Q: Which surface of the target does this nanobody cover?

A: The target is a bacterial HTH merR-type domain-containing protein. The nanobody lies across several helices, where charged side chains border hydrophobic patches, and reaches a loop near the N-terminus.

Q: Here are the sequences, each numbered sequentially, with no antibody numbering scheme.

Target: MALNKDKNLKLYFSISEVAQMFDVNESTLRFWEKEFDQIRPRKTGKGTRSYRQEDIDAIRLVYHLVKERGMTLAGARQKLKENPETTIRHEEIVNRLKQIKEELLAMKEAFEALEASK

Starting nanobody: QVQLVETGGGSVQAGDSLTLSCAASERSFISMDVGWYRQVPGKEREPVAALWNVNDYTNYADSVEGRFTISRDNAKNTMYLRMSSLKPEDTAVYYCAAREWSLSGGSLRYWGQGTQVTVSS

Backbone model:
Amino acid sequence: MALNKDKNLKLYFSISEVAQMFDVNESTLRFWEKEFDQIRPRKTGKGTRSYRQEDIDAIRLVYHLVKERGMTLAGARQKLKENPETTIRHEEIVNRLKQIKEELLAMKEAFEALEASK
Amino acid sequence: QVQLVETGGGSVQAGDSLTLSCAASERSFISMDVGWYRQVPGKEREPVAALWNVNDYTNYADSVEGRFTISRDNAKNTMYLRMSSLKPEDTAVYYCAAREWSLSGGSLRYWGQGTQVTVSS
Repeated sequence: MALNKDKNLKLYFSISEVAQMFDVNESTLRFWEKEFDQIRPRKTGKGTRSYRQEDIDAIRLVYHLVKERGMTLAGARQKLKENPETTIRHEEIVNRLKQIKEELLAMKEAFEALEASK
Repeated sequence: QVQLVETGGGSVQAGDSLTLSCAASERSFISMDVGWYRQVPGKEREPVAALWNVNDYTNYADSVEGRFTISRDNAKNTMYLRMSSLKPEDTAVYYCAAREWSLSGGSLRYWGQGTQVTVSS
């Protein structure tokens, strides 16, 4: 449940900020916008793109498929087009396993530091 | 359930620095977007700083950019707000917040109880 979304003034991002966030070129983001319907930034009165939280979440999904899972853009687009709900659920499982691995590694490092201090 | 507890609030003079801490229980911050909000009595709660769980990207409200720094220590499961060059206008109750993000779109947001920061001229 989203709270205070109308009050989150810094949750709107420029294309340069999003490019920096994901460590990609602005041209890559413009291309992803054309290839993926889920990425729909608003254009301001001056024609610049404004990304909201929903747009960031959509970009995270595309980033995961292309950069982390190594799919081509065409492959990722096709997969989301044919079986979007199944694709997203499968990738959610993969992403959760990655998160658990990162948590376990952090715990292992903390435990090793404690033992070294004995 | 995630419980967030803010500490480090207090009374300081204009120009001073203060660091707020937010400790999480039962769940790790490692997979979350985190942030700080503040509220002045009689006004709506406003965002101050955010740290996104994608390359630890940070962004700030215009009124605090250059003066405040958000950071996170995953080993201690704690996030921080370092506030420098404090002004009387920064007087507020500061809340930490966390959002569990998922690829399927839904999200859960958790809030702390708040800590008072008072800046005297």

How is a swap judged?

A: Each mutant is compared with the best design so far. All structures and outcomes are computed predictions, not measurements.

Q: Binder S31 rests on target Q99, and V54 on target M21 and F22. Binder R99 touches target Q53 and forms a salt bridge with D57, near the like-charged R60. What does S31R+V54K+R99Y do?

A: Computed binding goes down sharply, and the mutant cannot be placed reliably. Putting a charge against a hydrophobic patch and removing a salt bridge could both hurt, but their effects cannot be separated.

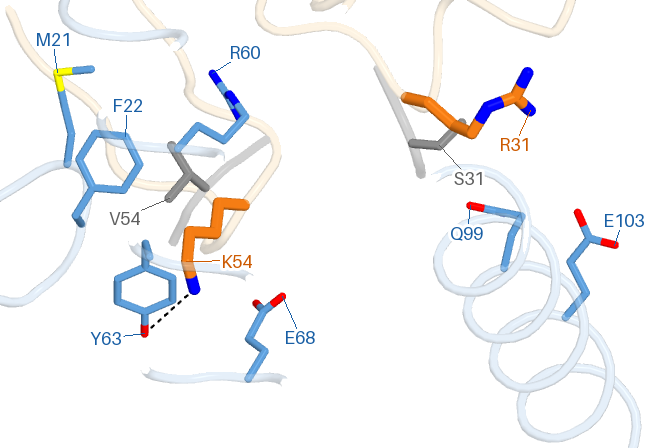
V54K and S31R near target M21, F22 and Q99, with old side chains gray, new ones orange and target residues blue. In every panel, a dashed line is a polar contact in that particular model; the text follows the consensus of the predictions, so the two can differ.

Q: Binder D33 pairs with the charge of target R60, and binder W101 lies against that arginine. What about D33K+R99H+W101R?

A: It ranks far worse. No trustworthy pose emerges, though new positive charges around target R60 plausibly repel it. The starting design stays.

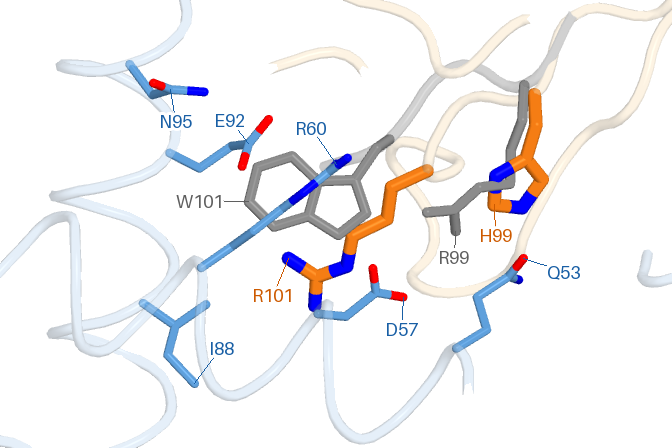
W101R and R99H, laid onto the earlier pose, near target D57, R60 and E92.

Q: And V54I alone, where the valine meets target M21 and F22?

A: Computed binding is essentially unchanged, so valine stays. Isoleucine keeps both contacts and reaches target R60, suggesting room for a slightly larger hydrophobic side chain but no reward.

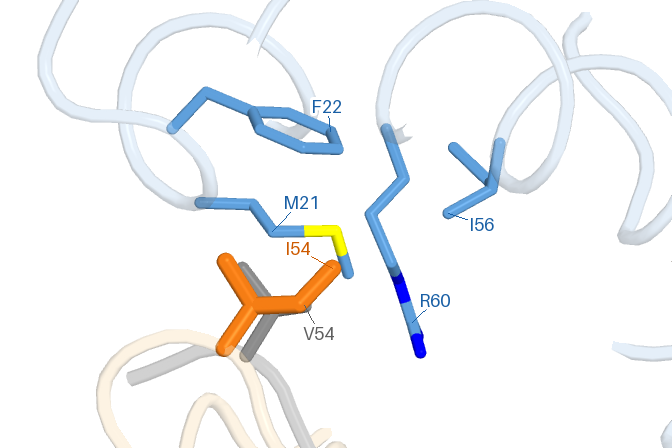
V54I beside target M21, F22 and R60.

Q: In CDR3, L103 sits against target L61, E91 and E92, with a backbone hydrogen bond to E92. How does L103F fare?

A: It is predicted to bind better and becomes the best design so far. The pose shifts, and phenylalanine keeps those contacts while adding target R60, H64 and N95. Its broad ring probably fills the space between these helices more fully.

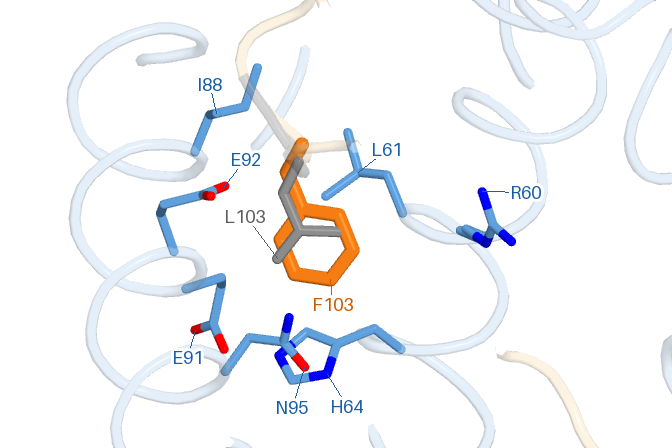
L103F among target L61, H64, E92 and N95.

Q: Binder R109, also in CDR3, hydrogen-bonds to target Q53. What happens with R109Y?

A: Computed binding goes up, and the swap is kept. Tyrosine preserves that bond and lies against target D6 and L9. A neutral ring may offer this N-terminal stretch a better packing surface than a flexible, charged chain.

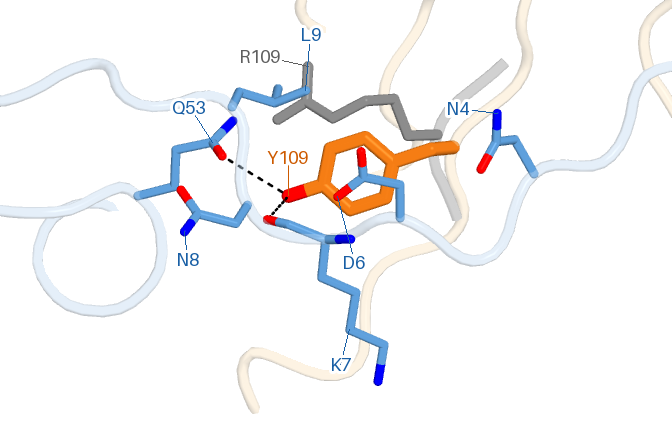
R109Y near target D6, L9 and Q53.

Q: Binder N53 grazes target R60, and the backbone of binder S104 bonds to target E92. What if both change along with that tyrosine, in N53T+S104R+Y109F?

A: This mutant ranks better, and all three swaps carry forward. T53 hydrogen-bonds to target R60, while R104 keeps the backbone bond and adds a salt bridge to target E92. F109, lacking the hydroxyl, gives up target Q53 and settles against N4, K7, N8 and L9. Any of these could help; none is isolated.

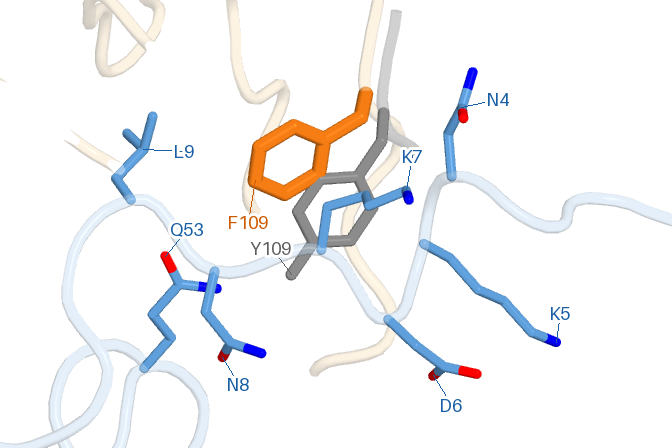
Y109F beside target N4, K7, N8 and L9.

Q: S107 in CDR3 has no lasting contact with the target. What does S107Q give?

A: It is expected to be a much weaker binder. Glutamine hydrogen-bonds to target D57, while binder A50 loses target L9. These contacts hardly explain so large a drop, though the loop may need a small residue here.

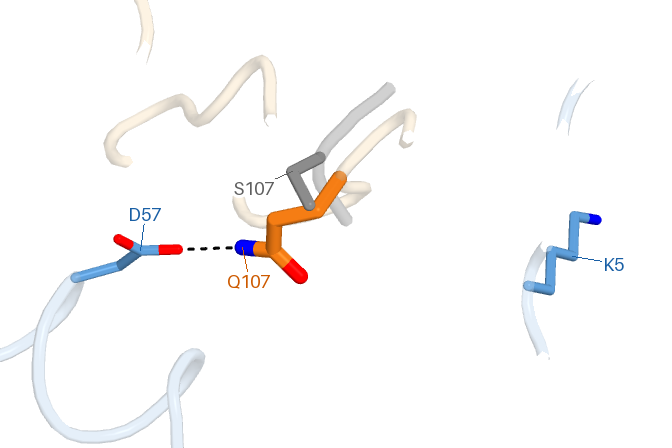
S107Q with target K5 and D57.

Q: What about W101R by itself, replacing the CDR3 tryptophan that lies on target R60?

A: Computed binding goes down steeply. The new arginine pairs with target E102 instead, and binder T53 loses its bond to R60. An aromatic face suits a neighbouring arginine, and the new salt bridge apparently cannot replace that packing.

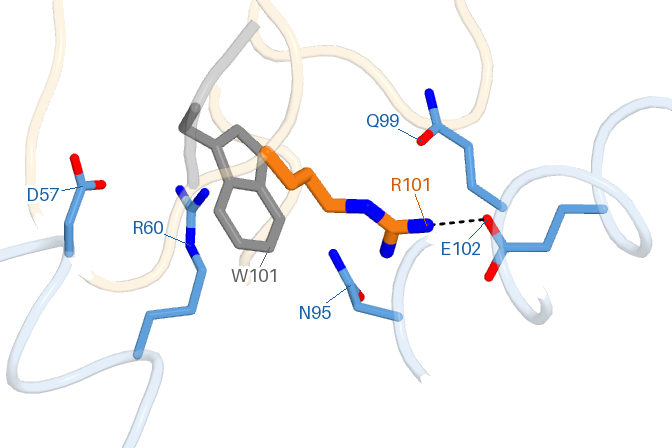
W101R near target R60 and E102.

Q: Y57 in CDR2 covers target Q20 and M21, while binder L108, like S107, has no steady partner. How does Y57W+S107Q+L108I do?

A: It ranks far worse. Tryptophan extends the contact to target F13 and E17, Q107 only brushes the target, and I108 finds no partner. Since S107Q is damaging alone, the tryptophan cannot be judged from this.

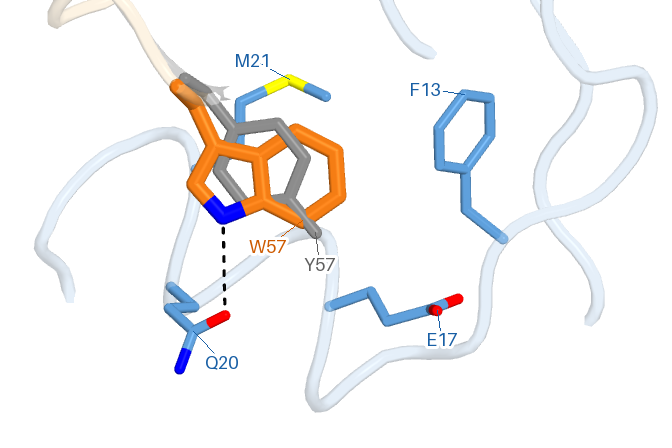
Y57W beside target F13, E17, Q20 and M21.

Q: And Y57T alone, at that same contact with target Q20 and M21?

A: It is predicted to bind worse. Threonine holds on to target M21 but not Q20, and binder R104 loses its salt bridge to target E92. The short side chain probably covers too little of the helix.

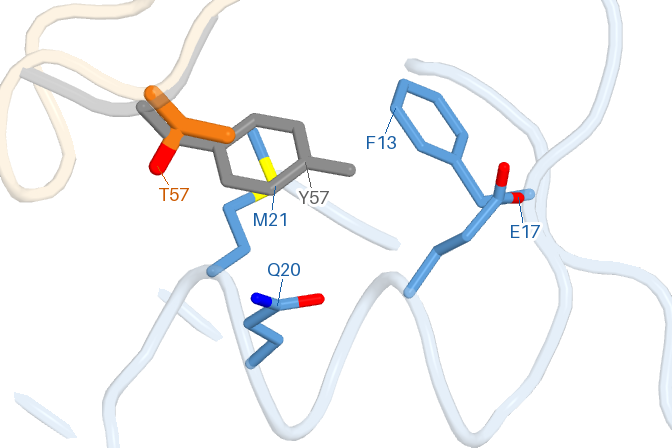
Y57T near target Q20 and M21.

Q: Binder N59 leans on target K10. What comes of changing it along with Y57 and L108, in Y57I+N59Q+L108I?

A: A much weaker binder is expected. I57 touches target Q20, M21 and D23, and Q59 bonds to the backbone of target E17. Binder Y37 loses its bond to target N8, and A50 leaves target L9. A looser hold on that loop may be the cost, with no single swap clearly responsible.

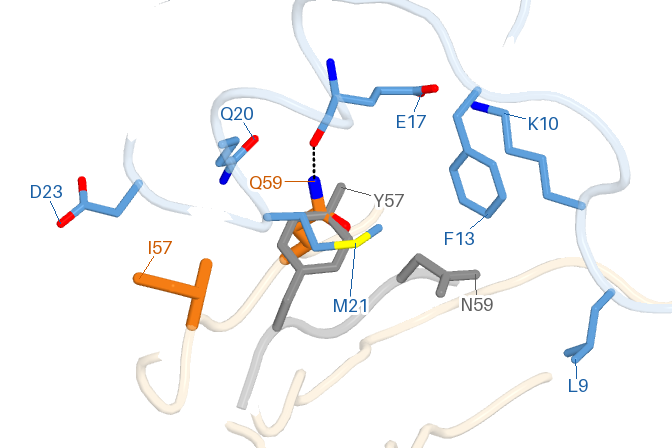
Y57I and N59Q among target K10, E17, M21 and D23.

Q: Binder N55 hydrogen-bonds to the backbone of target M21. What about N55F+W101D+S107E, which also replaces the tryptophan on target R60 and the unengaged serine?

A: It is predicted to bind far worse. F55 meets target F22 and Y63, D101 bonds to target Q99, and E107 skims target K7 and N8. Target R60 loses both the tryptophan and its bond from binder T53, as with W101R, although all three swaps may contribute.

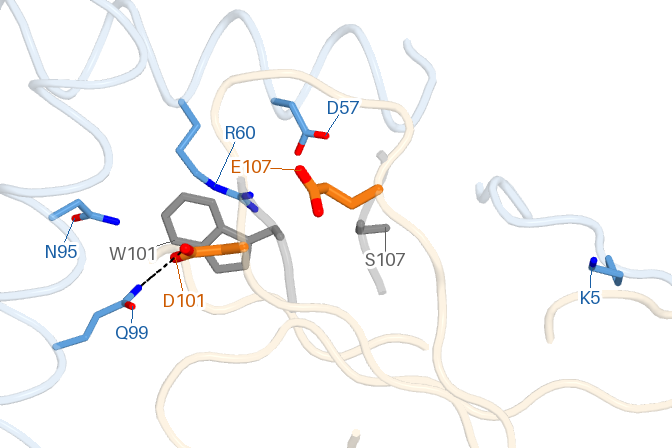
W101D and S107E with target K5, R60 and Q99.

Q: Binder F103 nestles among target R60, L61, H64, E91, E92 and N95. How does F103M compare?

A: It ranks worse. Methionine reaches all of these except R60. As with the original leucine, a nonaromatic side chain seems to fill this site less well than the flat ring.

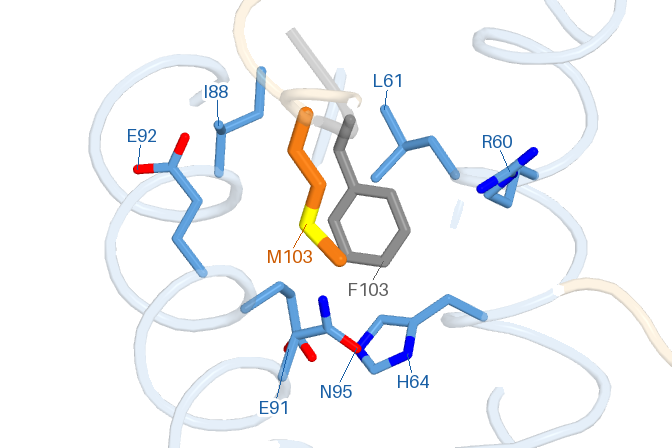
F103M among target R60, L61, H64 and E92.

Q: In CDR2, T53 bonds to target R60, Y57 covers target Q20 and M21, and N59 touches target K10. What does T53Y+Y57K+N59L do?

A: Computed binding goes down a long way. In a shifted pose, Y53 bonds to target E102, K57 pairs with target D23, and L59 scarcely reaches target Q20. Binder D33 loses its salt bridge to target R60, so the new contacts probably come at the expense of more useful ones.

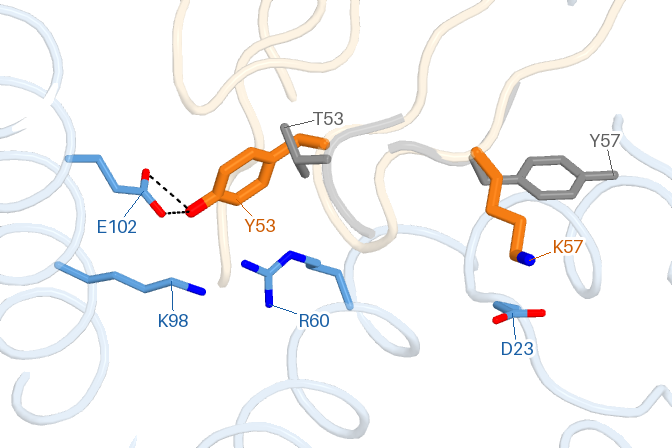
Y57K and T53Y near target D23, R60 and E102, with the old binder laid onto the new pose.

Q: G35 in CDR1 makes only glancing contact with target L9. What about G35F?

A: The mutant is expected to be a weaker binder. The ring reaches target L11, but binder A50 and W52 lose target L9, and Y37 loses its bond to target N8. The added bulk likely pushes the target's loop out of place.

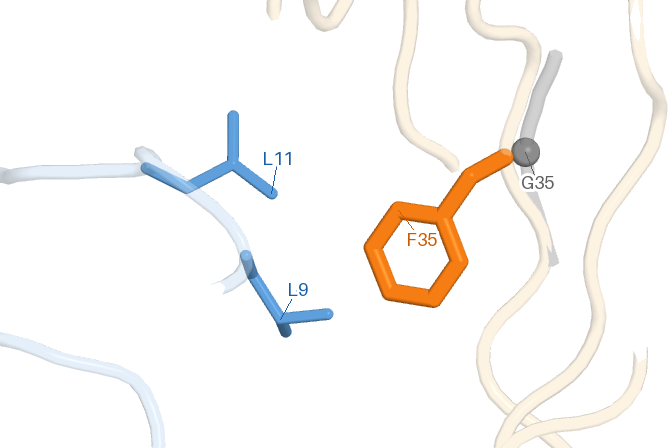
G35F beside target L9 and L11.

Q: Returning to the tyrosine over target Q20 and M21, what happens with Y57N?

A: It ranks far worse. The pose shifts, asparagine bonds to the backbone of both residues, and contacts with target N8 and L9 are lost. Nonpolar coverage seems to matter here, which would explain why threonine, with its methyl group, costs less.

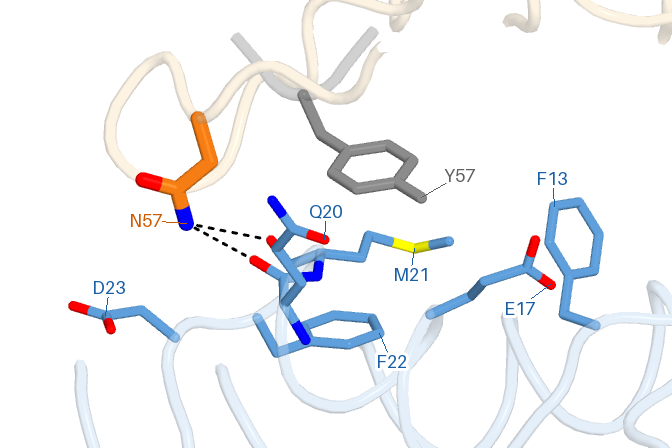
Y57N near target Q20, M21 and F22.

Q: Binder F103 sits between the helices, R104 pairs with target E92, and L108 has no regular contact. How does F103H+R104T+L108I fare?

A: It is predicted to bind much worse. H103 and T104 both rest on target I88, giving up the phenylalanine's contacts and the bonds to target E92, while I108 remains unengaged. Losing that CDR3 anchor is the likely cause, though the swaps are not separated.

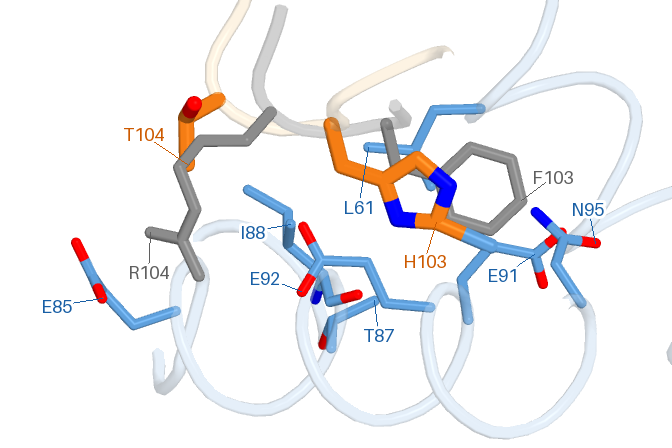
F103H and R104T near target L61, I88 and E92.

Q: Which design comes out best overall?

A: The one carrying N53T+L103F+S104R+R109F. It is predicted to bind far better than the start, and its interface is modelled with confidence.

Final nanobody: QVQLVETGGGSVQAGDSLTLSCAASERSFISMDVGWYRQVPGKEREPVAALWTVNDYTNYADSVEGRFTISRDNAKNTMYLRMSSLKPEDTAVYYCAAREWSFRGGSLFYWGQGTQVTVSS

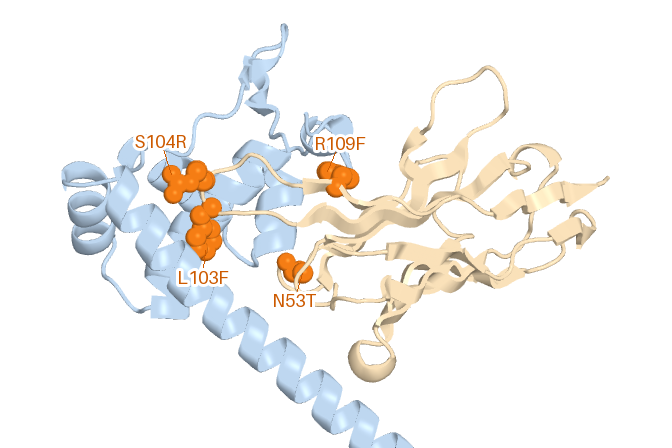
The final complex, with the target pale blue, the binder pale orange and side chains that differ from the start as orange spheres.

Q: What does this target want from a binder?

A: The predictions favor aromatic side chains in CDR3: W101 against target R60, F103 between the helices bearing target L61 and E92, and a ring at 109 along the target's N-terminal loop. Polar partners surround them, with binder D33 and T53 engaging target R60, R99 pairing with target D57, and R104 with target E92, although no single swap establishes their separate worth. In CDR2, the favored design covers the patch around target M21 with W52, Y57 and valine or isoleucine at 54.

The predictions argue against bulk at binder position 35, a long polar side chain at 107, charge at 101 and small polar residues at 57. They also suggest that a new hydrogen bond or salt bridge is a poor trade when it disturbs the packing around target R60 or L9.